User: The target is Rpo5, a subunit of the DNA-directed RNA polymerase of Pyrobaculum aerophilum. The binder is a nanobody, numbered sequentially along its chain.

Target: MSRISLGVKEVTVIPREEAKELLKRMKLRPWQLPWIRASDPLAQKAGAKPGDVLKIVRESPTAGEAVVYRLVVPG

Starting nanobody: QVQLVESGGGLVQAGGSLRLSCAVSGRTFSVILLGWFRQAPGKEREFVAGILWYAPAAYVADSAKGRFTISRDNAKNSVYLQMDSLKPEDTALYYCAALIVDEVDDNDVNPPYFYWGQGTQVTVSS

This is the structural model for those sequences.
Amino acid sequence: MSRISLGVKEVTVIPREEAKELLKRMKLRPWQLPWIRASDPLAQKAGAKPGDVLKIVRESPTAGEAVVYRLVVPG
Amino acid sequence: QVQLVESGGGLVQAGGSLRLSCAVSGRTFSVILLGWFRQAPGKEREFVAGILWYAPAAYVADSAKGRFTISRDNAKNSVYLQMDSLKPEDTALYYCAALIVDEVDDNDVNPPYFYWGQGTQVTVSS
Repeated sequence: MSRISLGVKEVTVIPREEAKELLKRMKLRPWQLPWIRASDPLAQKAGAKPGDVLKIVRESPTAGEAVVYRLVVPG
Repeated sequence: QVQLVESGGGLVQAGGSLRLSCAVSGRTFSVILLGWFRQAPGKEREFVAGILWYAPAAYVADSAKGRFTISRDNAKNSVYLQMDSLKPEDTALYYCAALIVDEVDDNDVNPPYFYWGQGTQVTVSS
């Protein structure tokens, strides 16, 4: 049984145009992001498909919340 | 446009091995990942293994773990699926596929998509 991460406040697929601007601002190519499989419960919850960029907002003990981005990959 | 040419399929006895090849050419700038998928009769197409095109990271589906290995030869622009300890349930049409994320100008937003090869048949007899 896969555990959805406790402390996840939000999980969404970033719109394509927004994802391109984000990566450009971060000076990153898509494959340089940490990845997440399309079958992962968080990716499923967001309706993510391979190639999407997933935004995950988590609770953080030190910062209140933390935002991470992941590339959705097949599998 | 990217081009994918699959080869290496065939008939093999259970317990045997095959090595599938996918030669990649054409426009590869937008390719993120090369994957192998398979489809058995009456079943949905399923993921088998993937490898990032511009990085050494590779992974396999749980059903293939310990038996299949995906690798890349950058000099030949080719991706391989080494299939060992084959079972009759591995019988399927195997596809090479490229995950494309087009990076055109700032105003052109195309959705990600797969470009699919034609497939190569693998048949495992008991």

Where is the site?

Model: It spans the target's helical residues from Arg16 to Trp31, strand residues such as Trp35 and Val73, and loops carrying Pro50 and Pro74. All structures and outcomes here come from computed predictions, not measurements.

User: Could isoleucine 32 to threonine in CDR1, with tyrosine 54 to valine in CDR2, give a tighter hold?

Model: No, the predicted hold is far looser. Both original residues rest against the target's Trp31, and Ile32 also meets its Pro30. The smaller pair yields no reliable pose, and either mutation could be responsible.

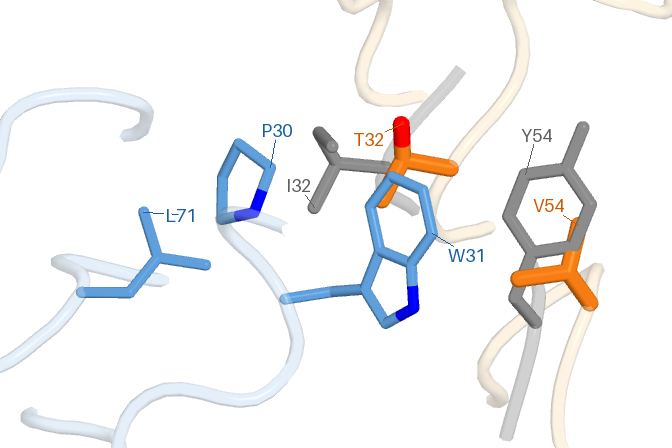
Isoleucine 32 to threonine and tyrosine 54 to valine near target Pro30 and Trp31, with old side chains gray, new ones orange and target residues blue. In every panel, a dashed line is a polar contact in that particular model; the text goes by what most predictions agree on, which may be fewer bonds.

User: What happens to binding with valine 104 to glutamate in CDR3?

Model: It likely goes up, making this the working design. Val104's backbone hydrogen-bonds to the target's Lys20, whereas glutamate finds no lasting partner. The pose shifts: binder Ser30, Ile32 and Leu99 gain target Trp31, Leu71 and Val73 respectively, while some packing on target Pro30 and Trp35 disappears. The benefit may come from this repositioning.

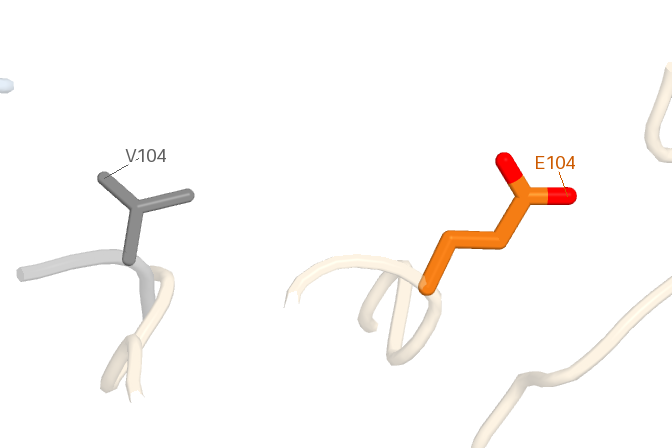
Valine 104 to glutamate, with the binders overlaid and no target residue close enough to draw.

User: Is leucine 99 to phenylalanine in CDR3 an improvement or a regression over the working design?

Model: A predicted regression. The ring keeps the target's Pro50 and Pro74 but trades Val73 for Gly51. Binder Ser30 and Val101 also lose the target's Trp31, suggesting that the extra bulk unsettles the wider fit.

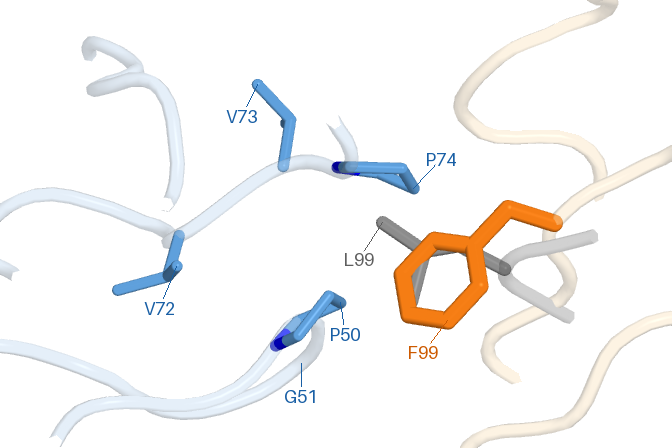
Leucine 99 to phenylalanine near target Pro50, Gly51, Val73 and Pro74.

User: Could tyrosine 54 to histidine tighten the hold?

Model: No, the predicted hold stays similar, so the working design keeps tyrosine. Histidine lies against the target's Trp31 as tyrosine does, and another flat, polar ring apparently serves about as well.

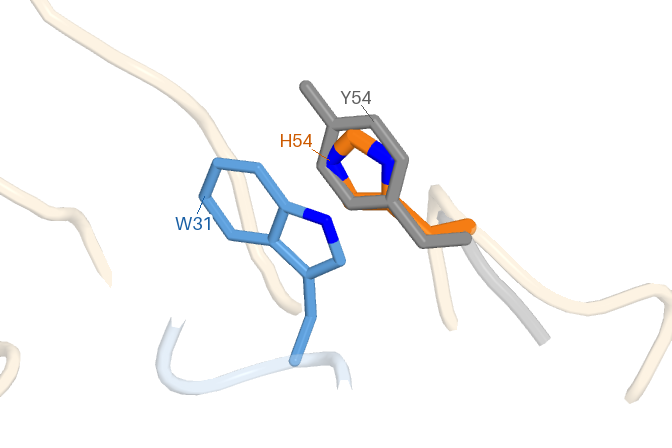
Tyrosine 54 to histidine beside target Trp31.

User: What happens to binding with phenylalanine 114 to leucine in CDR3?

Model: It likely goes down. Phenylalanine touches both Pro50 and Pro74 of the target, while the smaller leucine reaches only Pro50. A new hydrogen bond from binder Asn110 to target Lys20 apparently cannot compensate.

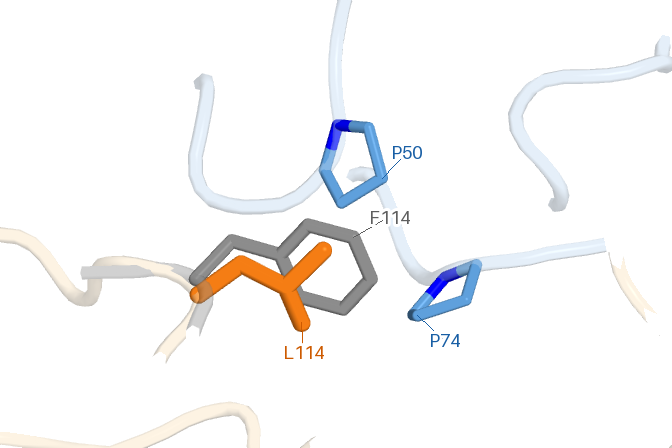
Phenylalanine 114 to leucine near target Pro50 and Pro74.

User: Is leucine 33 to glycine in CDR1, with tyrosine 54 to phenylalanine, an improvement or a regression?

Model: A large predicted regression, with no dependable pose. Glycine removes the side chain covering the target's Val73 and Pro74, and phenylalanine removes a hydroxyl from the ring beside its Trp31. Their effects cannot be separated.

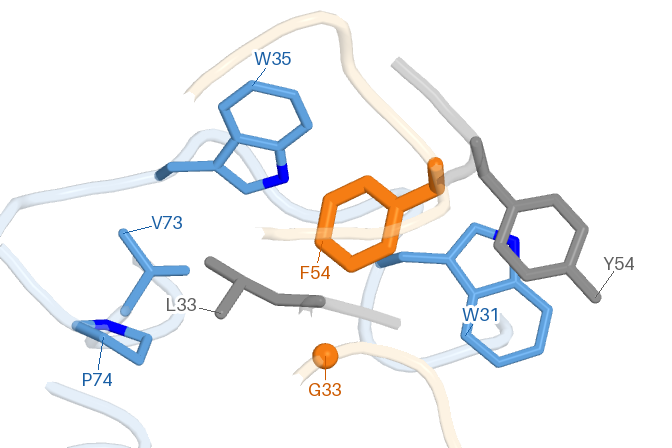
Leucine 33 to glycine and tyrosine 54 to phenylalanine near target Trp31, Val73 and Pro74.

User: Could asparagine 110 to serine and proline 112 to tyrosine, both in CDR3, strengthen the hold?

Model: No, a much weaker hold is expected. Position 110 only grazes the target either way. Tyr112 keeps the backbone hydrogen bond to target Arg16 and adds one to Gly51, but gives up Leu71. Binder Leu99 also loses target Pro50 and Val73, so lost nonpolar packing may outweigh the new bond.

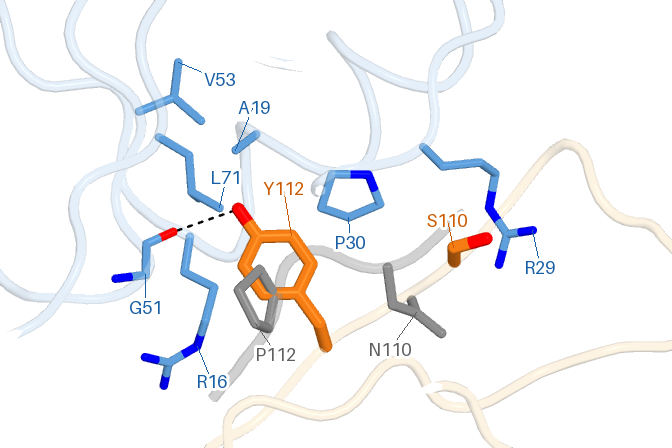
Asparagine 110 to serine and proline 112 to tyrosine near target Arg16, Arg29, Pro30, Gly51 and Leu71.

User: What does phenylalanine 114 to isoleucine do to binding?

Model: It likely goes down. Like leucine, isoleucine keeps the target's Pro50 and loses Pro74. Being hydrophobic seems insufficient without the ring's reach.

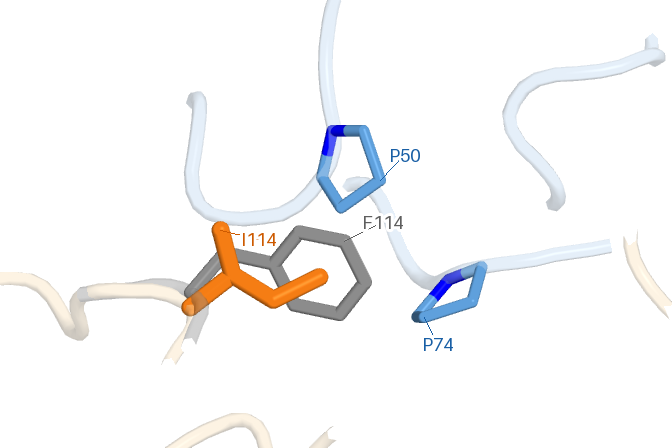
Phenylalanine 114 to isoleucine near target Pro50 and Pro74.

User: Is leucine 33 to isoleucine, with tyrosine 54 to phenylalanine, an improvement or a regression?

Model: A large regression in predicted binding. Ile33 keeps the target's Val73 and Pro74 and adds Trp35, but Phe54 no longer settles against Trp31. Binder Tyr113 also loses its hydrogen bond to target Arg16. Position 54 may prefer a polar ring, though phenylalanine has not been tried there alone.

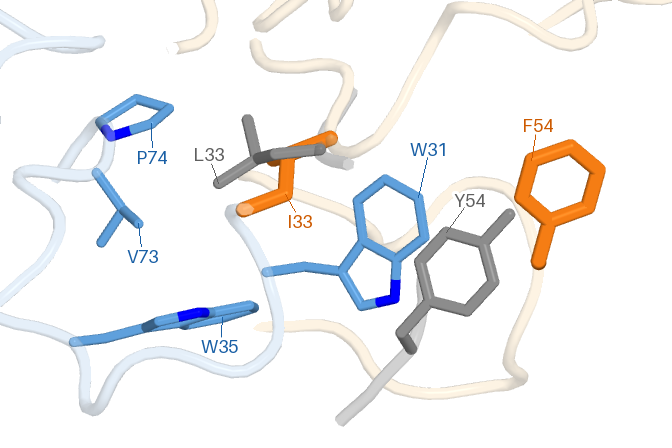
Leucine 33 to isoleucine and tyrosine 54 to phenylalanine near target Trp31, Trp35, Val73 and Pro74.

User: Could phenylalanine 114 to aspartate give a firmer hold?

Model: No, the modelled hold is far looser and the pose uncertain. A short, charged side chain is probably costly to bury against the target's nonpolar Pro50 and Pro74.

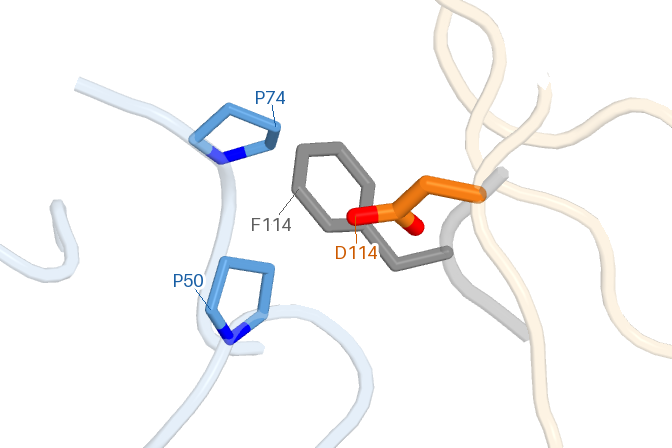
Phenylalanine 114 to aspartate near target Pro50 and Pro74.

User: What happens to binding with isoleucine 32 to valine and, in CDR3, valine 101 to glutamine?

Model: It likely drops sharply. The shorter Val32 keeps the target's Trp31 but misses Leu71. Gln101 keeps Pro30 and hydrogen-bonds to Arg29, yet leaves Trp31. Together they thin the nonpolar packing, and binder Tyr113 loses its bond to target Arg16.

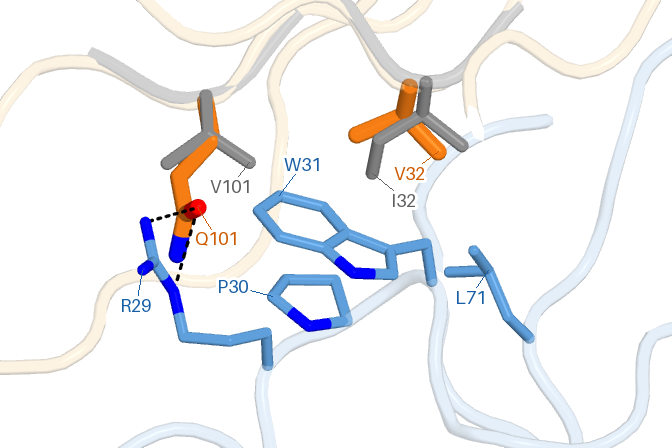
Isoleucine 32 to valine and valine 101 to glutamine near target Arg29, Pro30, Trp31 and Leu71.

User: Is tyrosine 54 to glycine, with tyrosine 113 to glycine in CDR3, an improvement or a regression?

Model: A large predicted regression. Tyr54 covers the target's Trp31, and Tyr113 both lies along and hydrogen-bonds to its Arg16. Neither glycine maintains a contact, so two likely anchors vanish together.

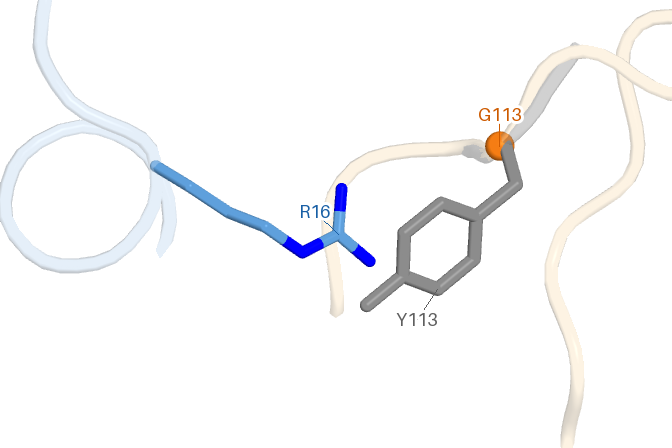
Tyrosine 113 to glycine beside target Arg16.

User: Could proline 111 to tyrosine in CDR3 tighten the hold?

Model: No, it is expected to loosen. Tyrosine still meets the target's Arg16, Ala19 and Lys20, but loses Leu23 and the backbone hydrogen bond to Arg16. Binder Leu99 also slips off target Pro50, Val73 and Pro74. Proline's rigidity may keep the loop in register.

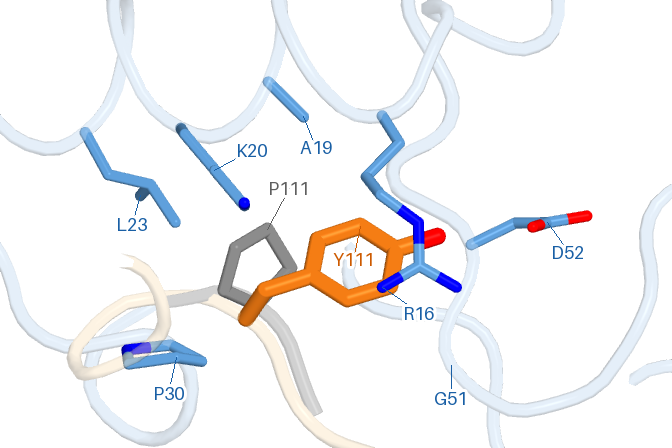
Proline 111 to tyrosine near target Arg16, Ala19, Lys20 and Leu23.

User: What happens to binding with phenylalanine 114 to tyrosine?

Model: It likely falls steeply, and no trustworthy pose emerges. Only a hydroxyl is added, so the spot by the target's Pro50 and Pro74 may lack room or a partner for it.

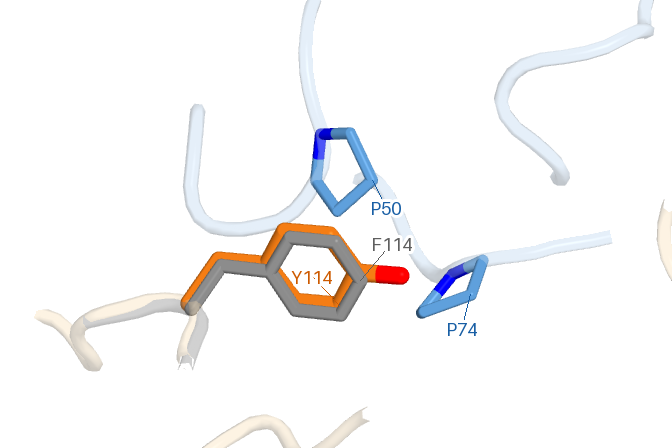
Phenylalanine 114 to tyrosine near target Pro50 and Pro74.

User: Is proline 112 to arginine an improvement or a regression?

Model: A large predicted regression, without a reliable pose. Proline fits against the target's Pro30 and Leu71 while its backbone bonds to Arg16. Arginine plausibly loosens the loop and brings like charges together.

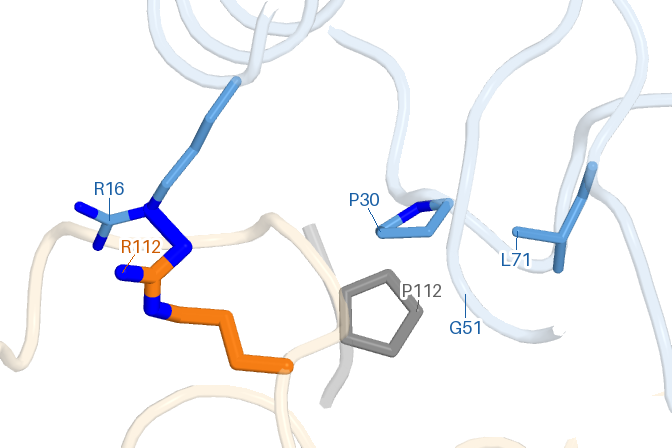
Proline 112 to arginine near target Arg16, Pro30 and Leu71.

User: Could serine 30 to asparagine in CDR1 improve the hold?

Model: No, the predicted hold is much weaker, with no clear placement. Serine sits against the target's Trp31, where space may be tight, but that contact alone does not explain so large an effect.

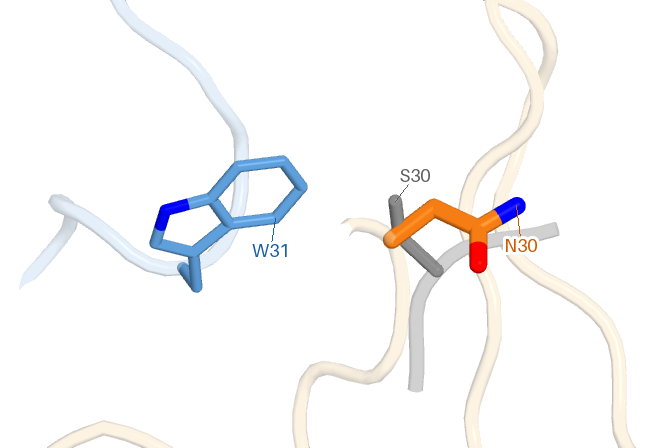
Serine 30 to asparagine beside target Trp31.

User: What happens to binding with tyrosine 59 to serine in CDR2 and aspartate 108 to threonine in CDR3?

Model: It likely goes far down, leaving the pose unresolved. Tyr59 leans on the target's Arg37 and hydrogen-bonds to the Pro74 backbone, while Asp108 forms a salt bridge with its Lys20. Serine lacks the reach and threonine the charge, so either could matter.

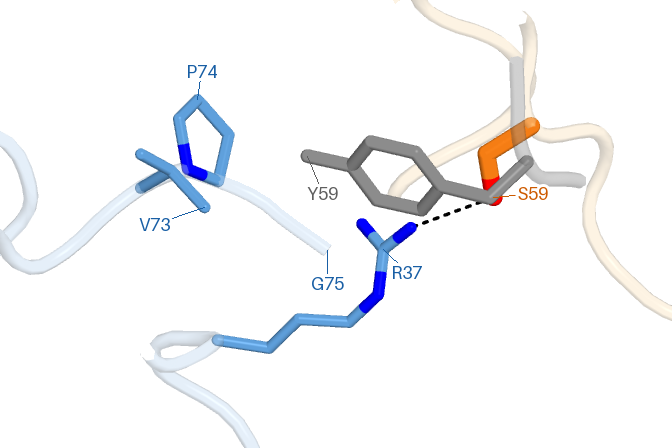
Tyrosine 59 to serine near target Arg37 and Pro74.

User: Is leucine 33 to phenylalanine, with valine 109 to glutamate in CDR3, an improvement or a regression?

Model: A predicted improvement, and it becomes the working design. Phe33 keeps the target's Pro74 but leaves Val73, which binder Leu52 now meets. Glu109 keeps the target's Leu23 and also reaches Lys24. An acid plausibly suits that lysine-rich helix, though no salt bridge from it appears and neither mutation can take sole credit.

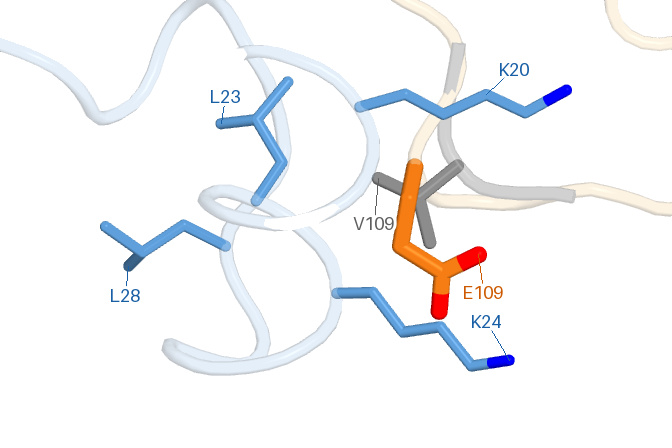
Valine 109 to glutamate near target Lys20, Leu23 and Lys24.

User: Which design is best overall?

Model: The one combining valine 104 to glutamate, leucine 33 to phenylalanine and valine 109 to glutamate. It has a confidently modelled interface and is predicted to bind far better than the start.

Final nanobody: QVQLVESGGGLVQAGGSLRLSCAVSGRTFSVIFLGWFRQAPGKEREFVAGILWYAPAAYVADSAKGRFTISRDNAKNSVYLQMDSLKPEDTALYYCAALIVDEEDDNDENPPYFYWGQGTQVTVSS

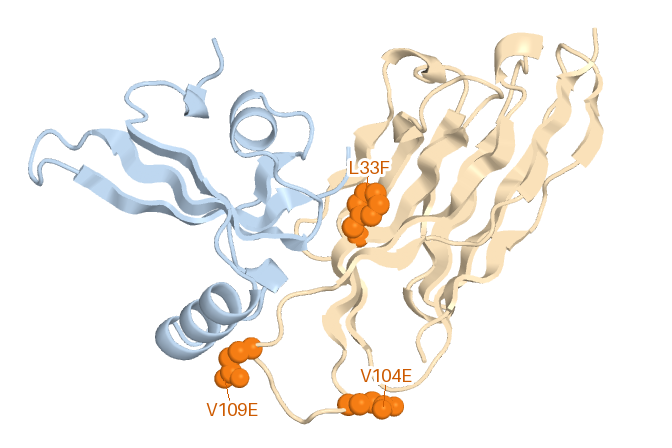
The final complex, with the target pale blue, the binder pale orange and the mutated side chains as orange spheres.

User: What does this target want from a binder?

Model: The predictions favor nonpolar cover over the target's Pro50, Val73 and Pro74, from binder Leu99, Phe114 and a large hydrophobe at 33, with Tyr59 bonding to the Pro74 backbone. Around the target's Trp31, they favor binder Ser30, Ile32, Val101 and tyrosine or histidine at 54.

The target's Arg16 is best met by the backbones of binder Pro111 and Pro112 and the side chain of Tyr113. Acidic CDR3 residues suit this basic face: binder Glu103 pairs with target Arg29, Glu109 lies by Lys24, and Glu104 seems to help indirectly.

The predictions argue against smaller or more polar residues at binder position 114, extra bulk at 30 or 99, replacing either proline with a large side chain, and trading nonpolar packing for an added hydrogen bond.